# Designing a minibinder against an anti-sigma factor antagonist

The binder covers a largely helical surface of an anti-sigma factor antagonist, where a patch of nonpolar and small side chains is bordered by loops and several arginines. The binder itself has 63 residues in three helices. All structures and binding outcomes here are computed predictions, not measurements.

Target sequence: MTVSGVGVLPFEVREHASGQEVEISGRIDVRSVPDVRLLLHEVIDTGTGDVLLNLADAEIGDATGLGVLVEAFNRARRAGRRLAVVDMTDRTERLLRASRLERALVHRPAGDSASGAPTAATVAPLTA

Starting binder: MSIEELLDRVADSPGGLDAILDFFDEFLRRVIRELADGGPEAAEEYAEEFMREYIEFLKSLLQ

Co-folded model of the target and the binder:
């Protein structure tokens, strides 16, 4: 549901076999985060199963964009649900690796806990 | 110690990832409060200090 005309991003929820897929499009930053946050809280608080974030058409515009993803992850975990980012741009993936949030937020193949050695992109300096 | 080394040491330590997640959660709550109290420009200005606060936070975990 659209709750505001300012800073509101396209936000769609689809039923999924394991839960719900949430698609967010556009720039997630300090101006849009209040609305994105409220919508994510509604999905997390009222549904069951996994919460699958599709960010293929989203851009993380600042640190608050990362913050809203982390808050949603923590809220889902407290509700007994698993939240994971299941699609994203290469830029967003590199950002999550550089901030060390990838382990928590990104859906990875099950089975092998030991990953290969970090690549240069994974260990790049964290700079603004 | 480099920022990269700092992040790796915190993230690999027991409870380090959880502490990083808690930091982002608290940071977001502060930004939302700044937005409510001072509007978008004030919140953006606060959010620009993220890197300094994050580095200081990471260092505090390794003391």

Each variant is made from the best design so far, called the template, and is compared with it. Mutations always refer to the binder.

## The edges of the site

Binder Asp18, in helix 2, forms a salt bridge with target Arg77. What impact does D18E have on binding strength?

Predicted strength is essentially unaffected, and the starting design remains the template. Glu18 makes the same bridge, while binder Pro40 loses contact with target Arg31. A flexible arginine can probably meet an acid of either length.

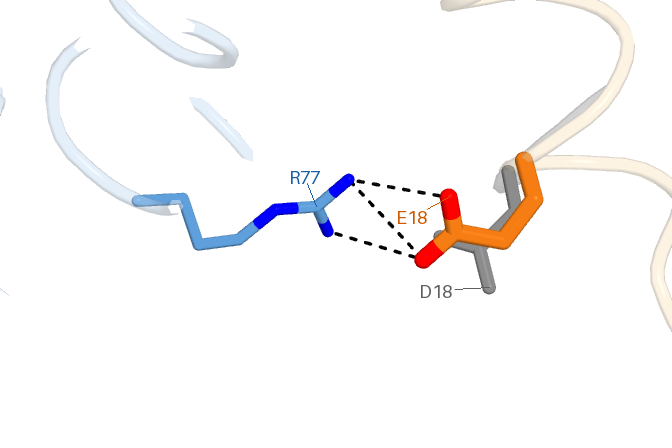
D18E beside target Arg77, with the old side chain in gray, the new one in orange and the target in blue. The close-ups each come from a single predicted structure, whose polar contacts are dashed; the text follows the consensus of the predictions, so the two can differ.

Binder Ala47, in helix 3, only grazes target Thr64. Does A47V raise, lower or preserve binding?

It raises predicted binding, and this variant becomes the template. Val47 rests against target Val30, Asp62 and Thr64. Its extra methyl groups likely fill space that alanine leaves empty.

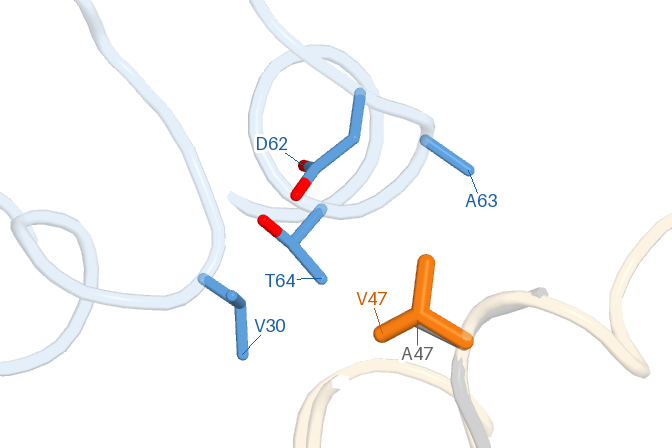
A47V near target Val30, Asp62, Ala63 and Thr64.

## The central helix and its flanks

Binder Ala11 touches target Arg100, and binder Leu21 lies against target Val70, Phe73 and Ala104. Further along, binder Leu28 covers target Gly67, Val68 and Glu71, and binder Leu35 meets target Val30 and Pro34. Are A11S, L21I, L28D and L35D together favorable or unfavorable?

They are predicted to be strongly unfavorable, and the template stays. The binder can no longer be placed reliably, so its new contacts are unknown. Burying charged aspartates against nonpolar surface is a plausible cost, but no single mutation can be blamed.

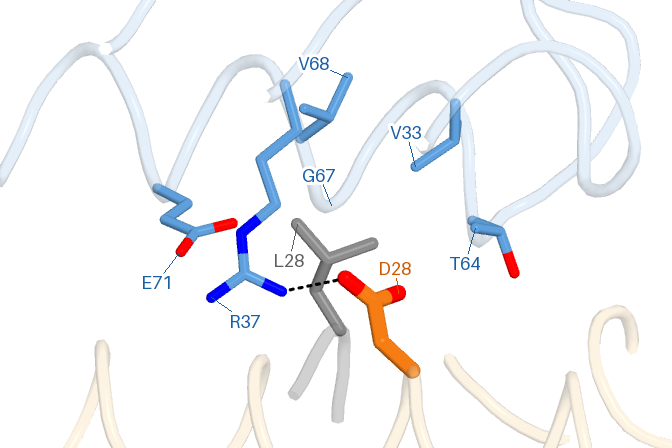
L28D among target Thr64, Gly67, Val68 and Glu71.

Binder Asp8, in helix 1, pairs its charge with target Arg100. Does D8S favor or disfavor binding?

It does neither in the prediction, and is not kept. Ser8 only brushes the arginine. The lost bridge seems to contribute little, as is common where water competes for charged groups.

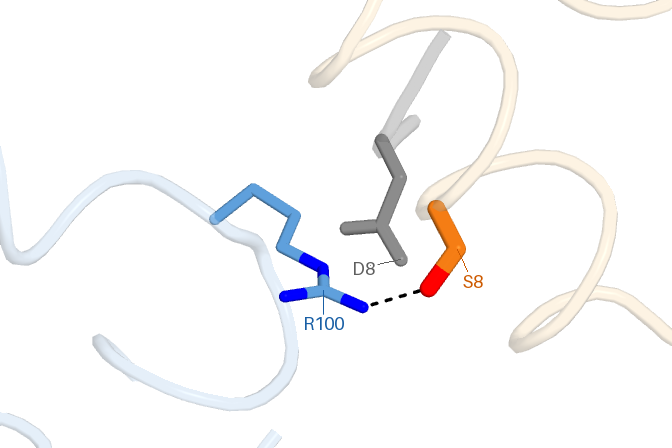
D8S beside target Arg100.

Binder Leu7 contacts target Ser99 and Arg100, and binder Ile32 contacts target Pro34 and Arg37. Between them, binder Leu21 and Leu28 cover the target helix bearing Gly67 and Val70. True or false: L7E, L21V, L28S and I32Y together change binding very little?

False; predicted binding deteriorates sharply, and the set is dropped. No dependable bound arrangement emerges. Shrinking two central leucines while altering both flanks may disturb too much nonpolar packing at once.

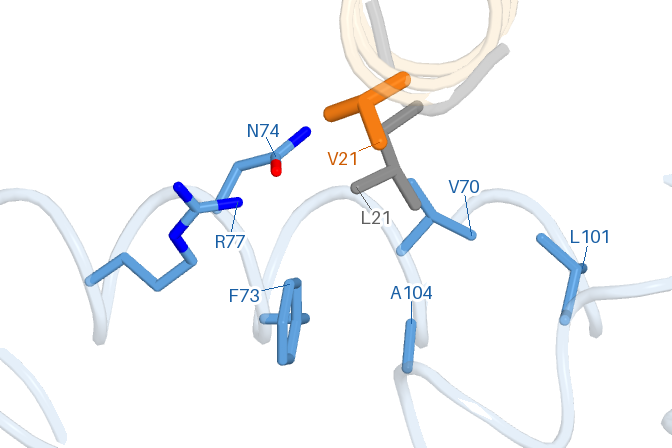
L21V, with the variant laid onto the earlier design's pose, near target Val70, Phe73 and Ala104.

Binder Ile32 sits against target Pro34 and Arg37. Is I32L alone a gain, a loss or a wash?

It is a predicted wash, so isoleucine stays. Leu32 keeps the Arg37 contact but leaves Pro34. Elsewhere, binder Tyr54 gains a hydrogen bond to the backbone of target Ser99, and binder Phe27 parts from target Thr64. Either branching pattern appears acceptable here.

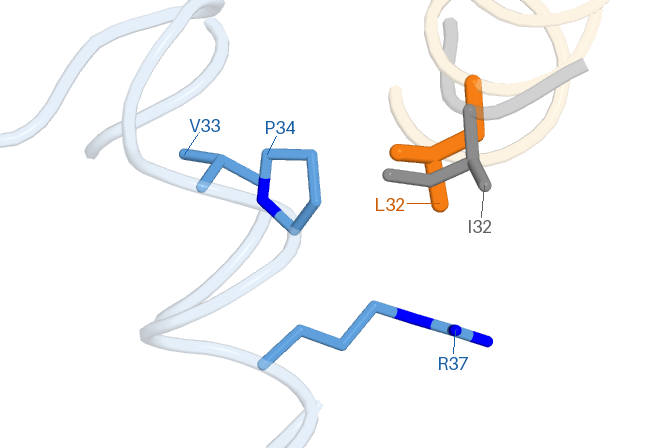
I32L beside target Val33, Pro34 and Arg37.

Binder Leu21 nestles among target Val70, Phe73 and Ala104, while binder Phe27 covers target Ala63 and Thr64. How do L21N and F27H affect binding strength?

Predicted strength decreases greatly, and neither mutation is kept. The binder's position becomes uncertain. Both mutations put polar groups on largely nonpolar surface, where they would probably shed water without finding good hydrogen-bond partners.

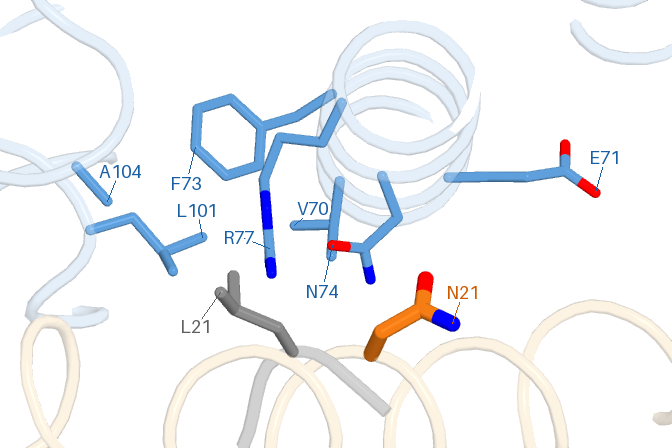
L21N among target Val70, Phe73, Leu101 and Ala104.

## Helix 3 and the target loops

Binder Val47 fits against target Val30, Asp62 and Thr64. Does V47Y raise, lower or preserve binding?

It lowers predicted binding severely, so valine stays. There is no trustworthy complex to inspect, but size offers a likely explanation: alanine is tolerated, valine does better, and a tyrosine ring may exceed the available room.

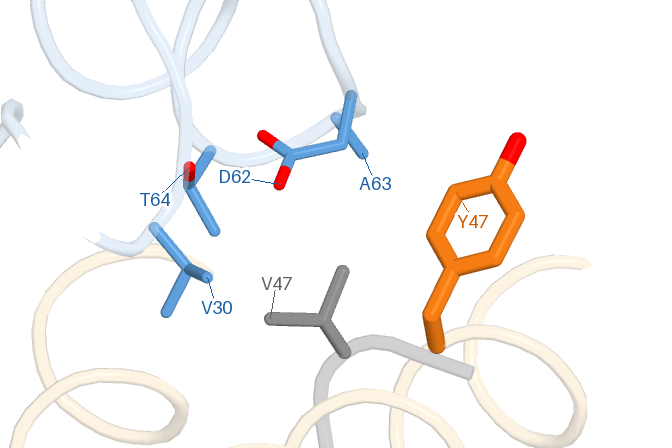
V47Y near target Val30, Asp62, Ala63 and Thr64.

Binder Leu17 skims target Arg100 and Ala104, and binder Ile32 meets target Pro34 and Arg37. Binder Glu44 bridges to target Arg31 and, like binder Val47, touches target Val30. Is the combination of L17K, I32W, E44W and V47Y favorable or unfavorable?

It is highly unfavorable in the prediction and is discarded. The binder finds no well-defined placement. V47Y alone causes a large loss, so this result says little about the lysine or the tryptophans.

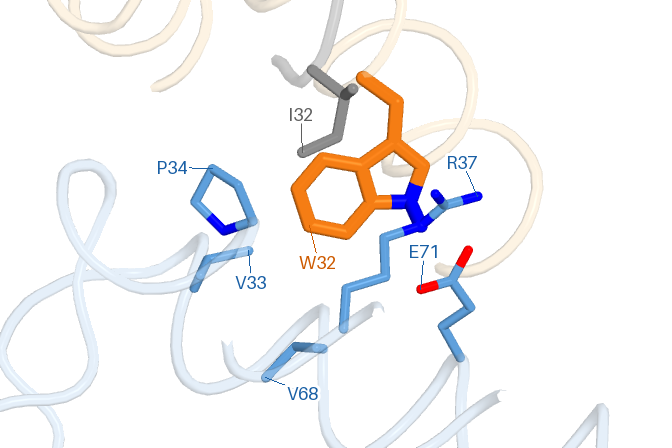
I32W near target Val33, Pro34, Arg37, Val68 and Glu71.

## The middle of the interface

Binder Phe24 lies on target Leu66, Gly67, Val70 and Leu101, and binder Leu28 on target Gly67, Val68 and Glu71. Binder Val31 and Val47 both touch target Thr64. Do F24H, L28S, V31A and V47A together favor or disfavor binding?

They are predicted to do neither, and the template is unchanged. His24 retains the ring's contacts except Gly67, whose backbone now forms a hydrogen bond with binder Ser28. Ala31 still reaches target Thr64, whereas Ala47 hardly meets the target. Because this set undoes the helpful A47V, the level result may conceal opposing effects.

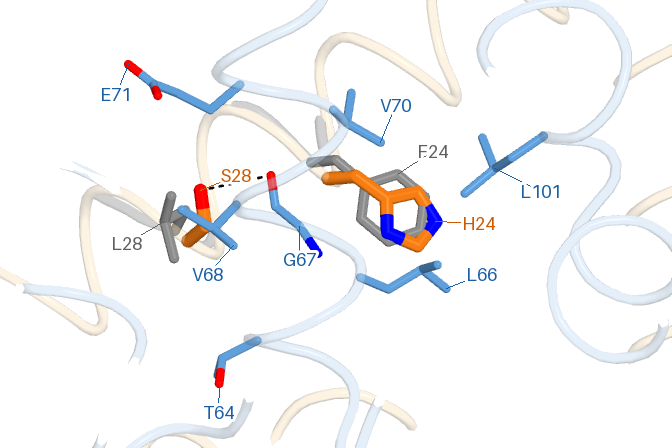
F24H and L28S near target Leu66, Gly67, Val68, Val70, Glu71 and Leu101.

Binder Leu28 still spans target Gly67, Val68 and Glu71, and binder Val47 adjoins target Val30, Asp62 and Thr64. True or false: L28N with V47Y makes little difference?

False; modelled binding falls steeply, and the pair is rejected. The bound geometry is unresolved. Crowding by the tyrosine could account for this, leaving the asparagine's own effect unknown.

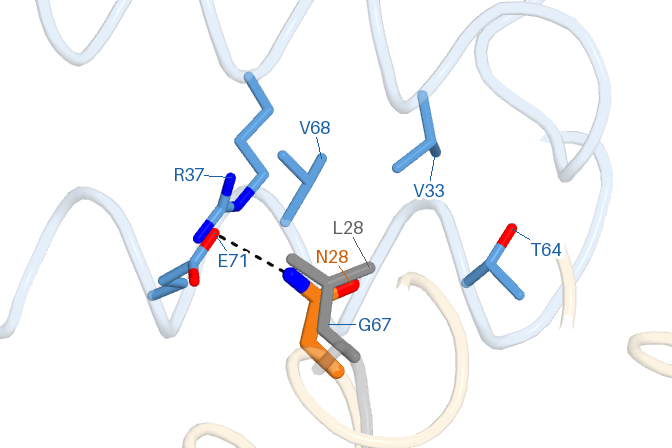
L28N among target Thr64, Gly67, Val68 and Glu71.

Binder Phe24 presses against target Leu66, Gly67, Val70 and Leu101. Is F24H by itself a gain, a loss or a wash?

It is a large predicted gain and joins A47V in the template. His24 contacts target Leu66, Val70 and Leu101. Binder Leu28 now also reaches target Thr64, while binder Phe27 loses target Ala63 and Thr64. A smaller ring may let the helix settle more comfortably, though the contacts do not explain so large a gain. This benefit may have offset losses in the earlier variant containing F24H.

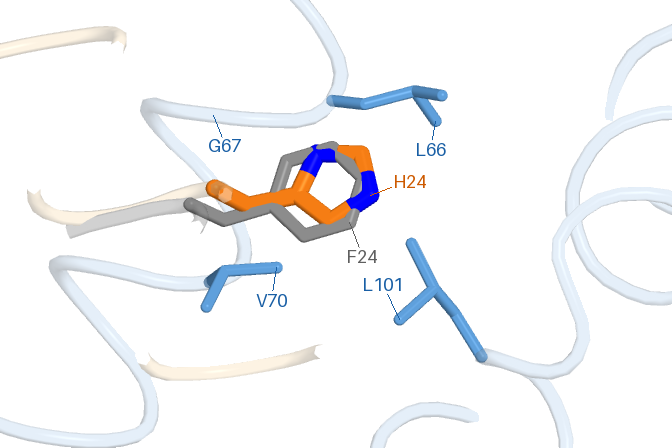
F24H against target Leu66, Gly67, Val70 and Leu101.

Binder Leu28 now covers target Thr64, Gly67, Val68 and Glu71. What does L28P do to binding strength?

Predicted strength is about the same, and leucine stays. Pro28 keeps these contacts except Thr64. Binder His24 loses target Leu66 and Leu101, but binder Asp22 and Asp25 gain salt bridges to target Arg77 and Arg78, respectively. Proline usually strains a helix, so the new polar contacts may be compensating.

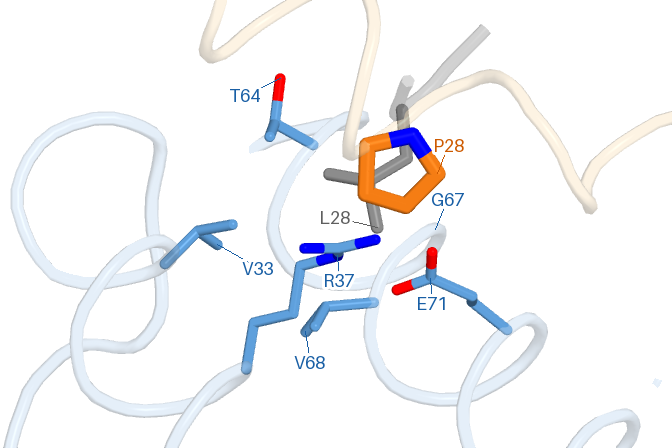
L28P near target Thr64, Gly67, Val68 and Glu71.

## From the rim inward

Binder Leu7 touches target Arg100, while binder Pro40, in helix 3, has no consistent partner on the target. Do L7I and P40L raise, lower or preserve binding?

They raise predicted binding, and both enter the template. Ile7 stays on Arg100, and Leu40 reaches target Val30 and Arg31. Binder Asp12 gains a bridge to target Arg100, while binder Glu44 leaves target Val30. Added packing by Leu40 is a plausible cause, although neither mutation is tested alone.

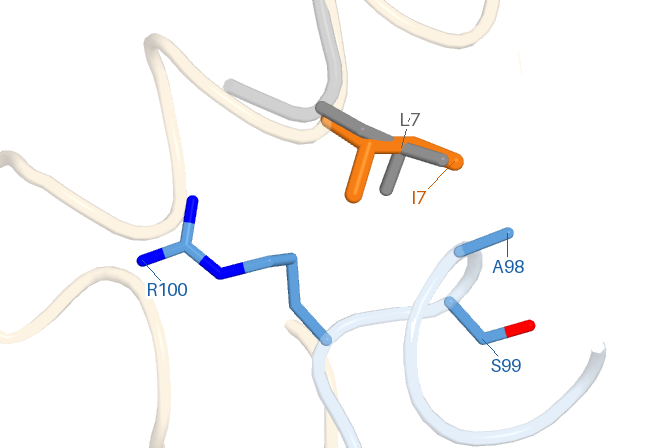
L7I, with the old binder laid onto the new pose, beside target Ala98, Ser99 and Arg100.

Binder Asp25 hydrogen-bonds to target Asn74 and lies against the similarly charged target Glu71. Is D25E favorable or unfavorable?

Neither; it looks neutral in the prediction, and the template stands. Glu25 keeps the hydrogen bond and adds a salt bridge to target Arg78. It remains close to Glu71, so lingering repulsion may limit any benefit.

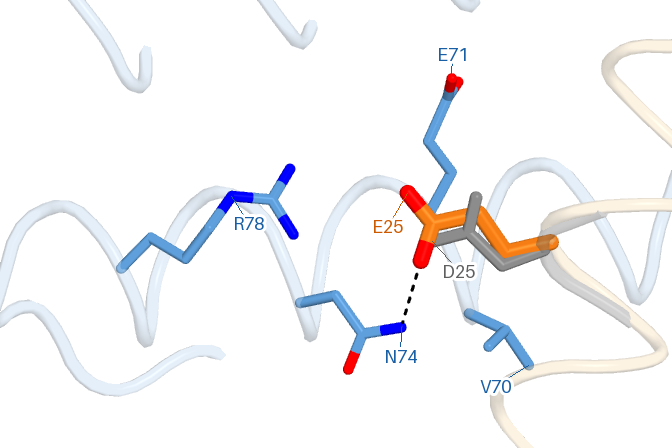
D25E among target Val70, Glu71, Asn74 and Arg78.

In this template, binder Asp18 lacks a stable target contact, and binder Asp25 meets target Glu71 and Asn74. Binder Ile32 touches target Pro34 and Arg37, and binder Leu35 shares Pro34. Do D18E, D25E, I32L and L35M together favor or disfavor binding?

They favor predicted binding, and all four are carried forward. Glu18 bridges to target Arg77, Glu25 keeps the aspartate's partners, Leu32 rests on target Arg37, and Met35 spans target Val30 and Pro34. Binder Phe27 also regains target Ala63. Longer reach may help at the ends of the helix. The first three mutations are each neutral alone, but D18E and I32L are tested singly only on earlier templates, so L35M cannot take sole credit.

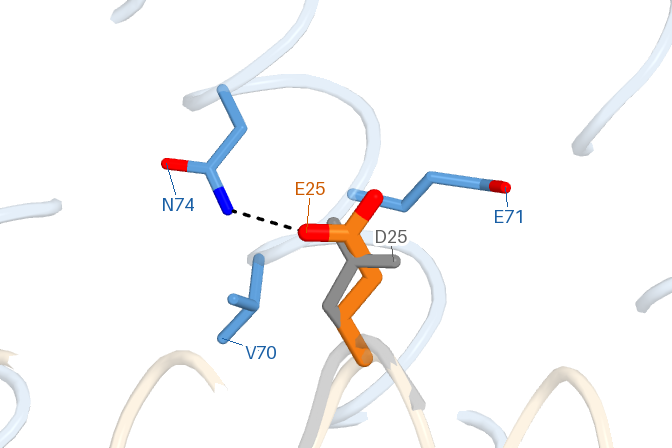
D25E beside target Val70, Glu71 and Asn74.

Binder Leu17 lightly brushes target Arg100 and Ala128, and binder His24 sits on target Leu66, Val70 and Leu101. True or false: L17Q and H24Q change binding very little?

False; predicted binding deteriorates, and the template is retained. Gln17 hydrogen-bonds to the backbone of target Arg100, but Gln24 loses target Leu66. A flexible amide may fill this site less well than a compact ring, although the two mutations' effects cannot be separated.

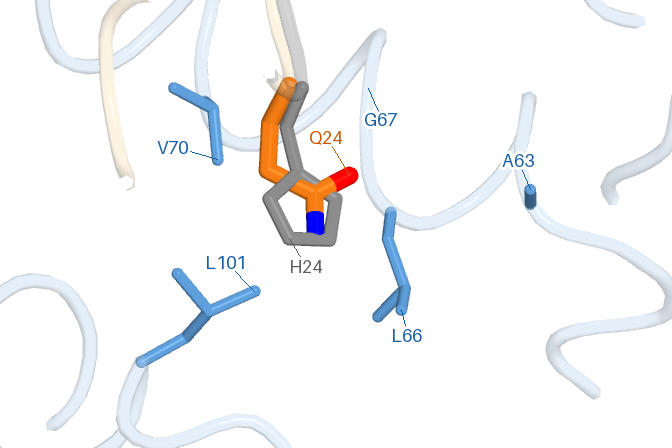
H24Q near target Ala63, Leu66, Gly67, Val70 and Leu101.

## The whole interface

The best design carries L7I, D18E, F24H, D25E, I32L, L35M, P40L and A47V. Its predicted binding is far better than the starting design's, and its interface is modelled with confidence.

Final binder: MSIEELIDRVADSPGGLEAILDFHEEFLRRVLREMADGGLEAAEEYVEEFMREYIEFLKSLLQ

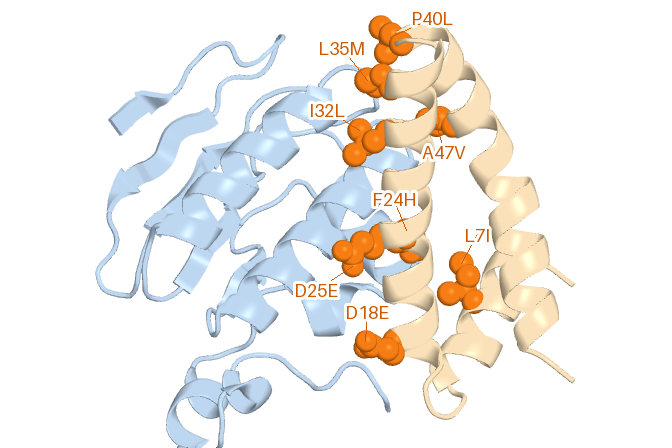
The final complex, with the target in pale blue, the binder in pale orange and side chains that differ from the start as orange spheres.

The predictions favor a binder whose second helix lies along the target's nonpolar patch with carefully sized side chains. The clearest preferences are histidine over phenylalanine at binder position 24, facing target Leu66, Val70 and Leu101, and valine at binder position 47, beside target Val30 and Asp62. Binder Leu21 appears worth keeping, since every variant replacing it fares far worse, though always with other mutations present. Binder Leu28 makes broad contact, yet proline, and serine in one combination, are tolerated.

Around the edge, the favored combinations place nonpolar side chains at binder positions 7, 32, 35 and 40, and acids opposite target Arg31, Arg77 and Arg100, although individual salt bridges can matter little. The predictions argue against a bulky tyrosine at binder position 47 and, less directly, against glutamine at 24 or combinations that put charged or polar groups at 21, 27 and 35.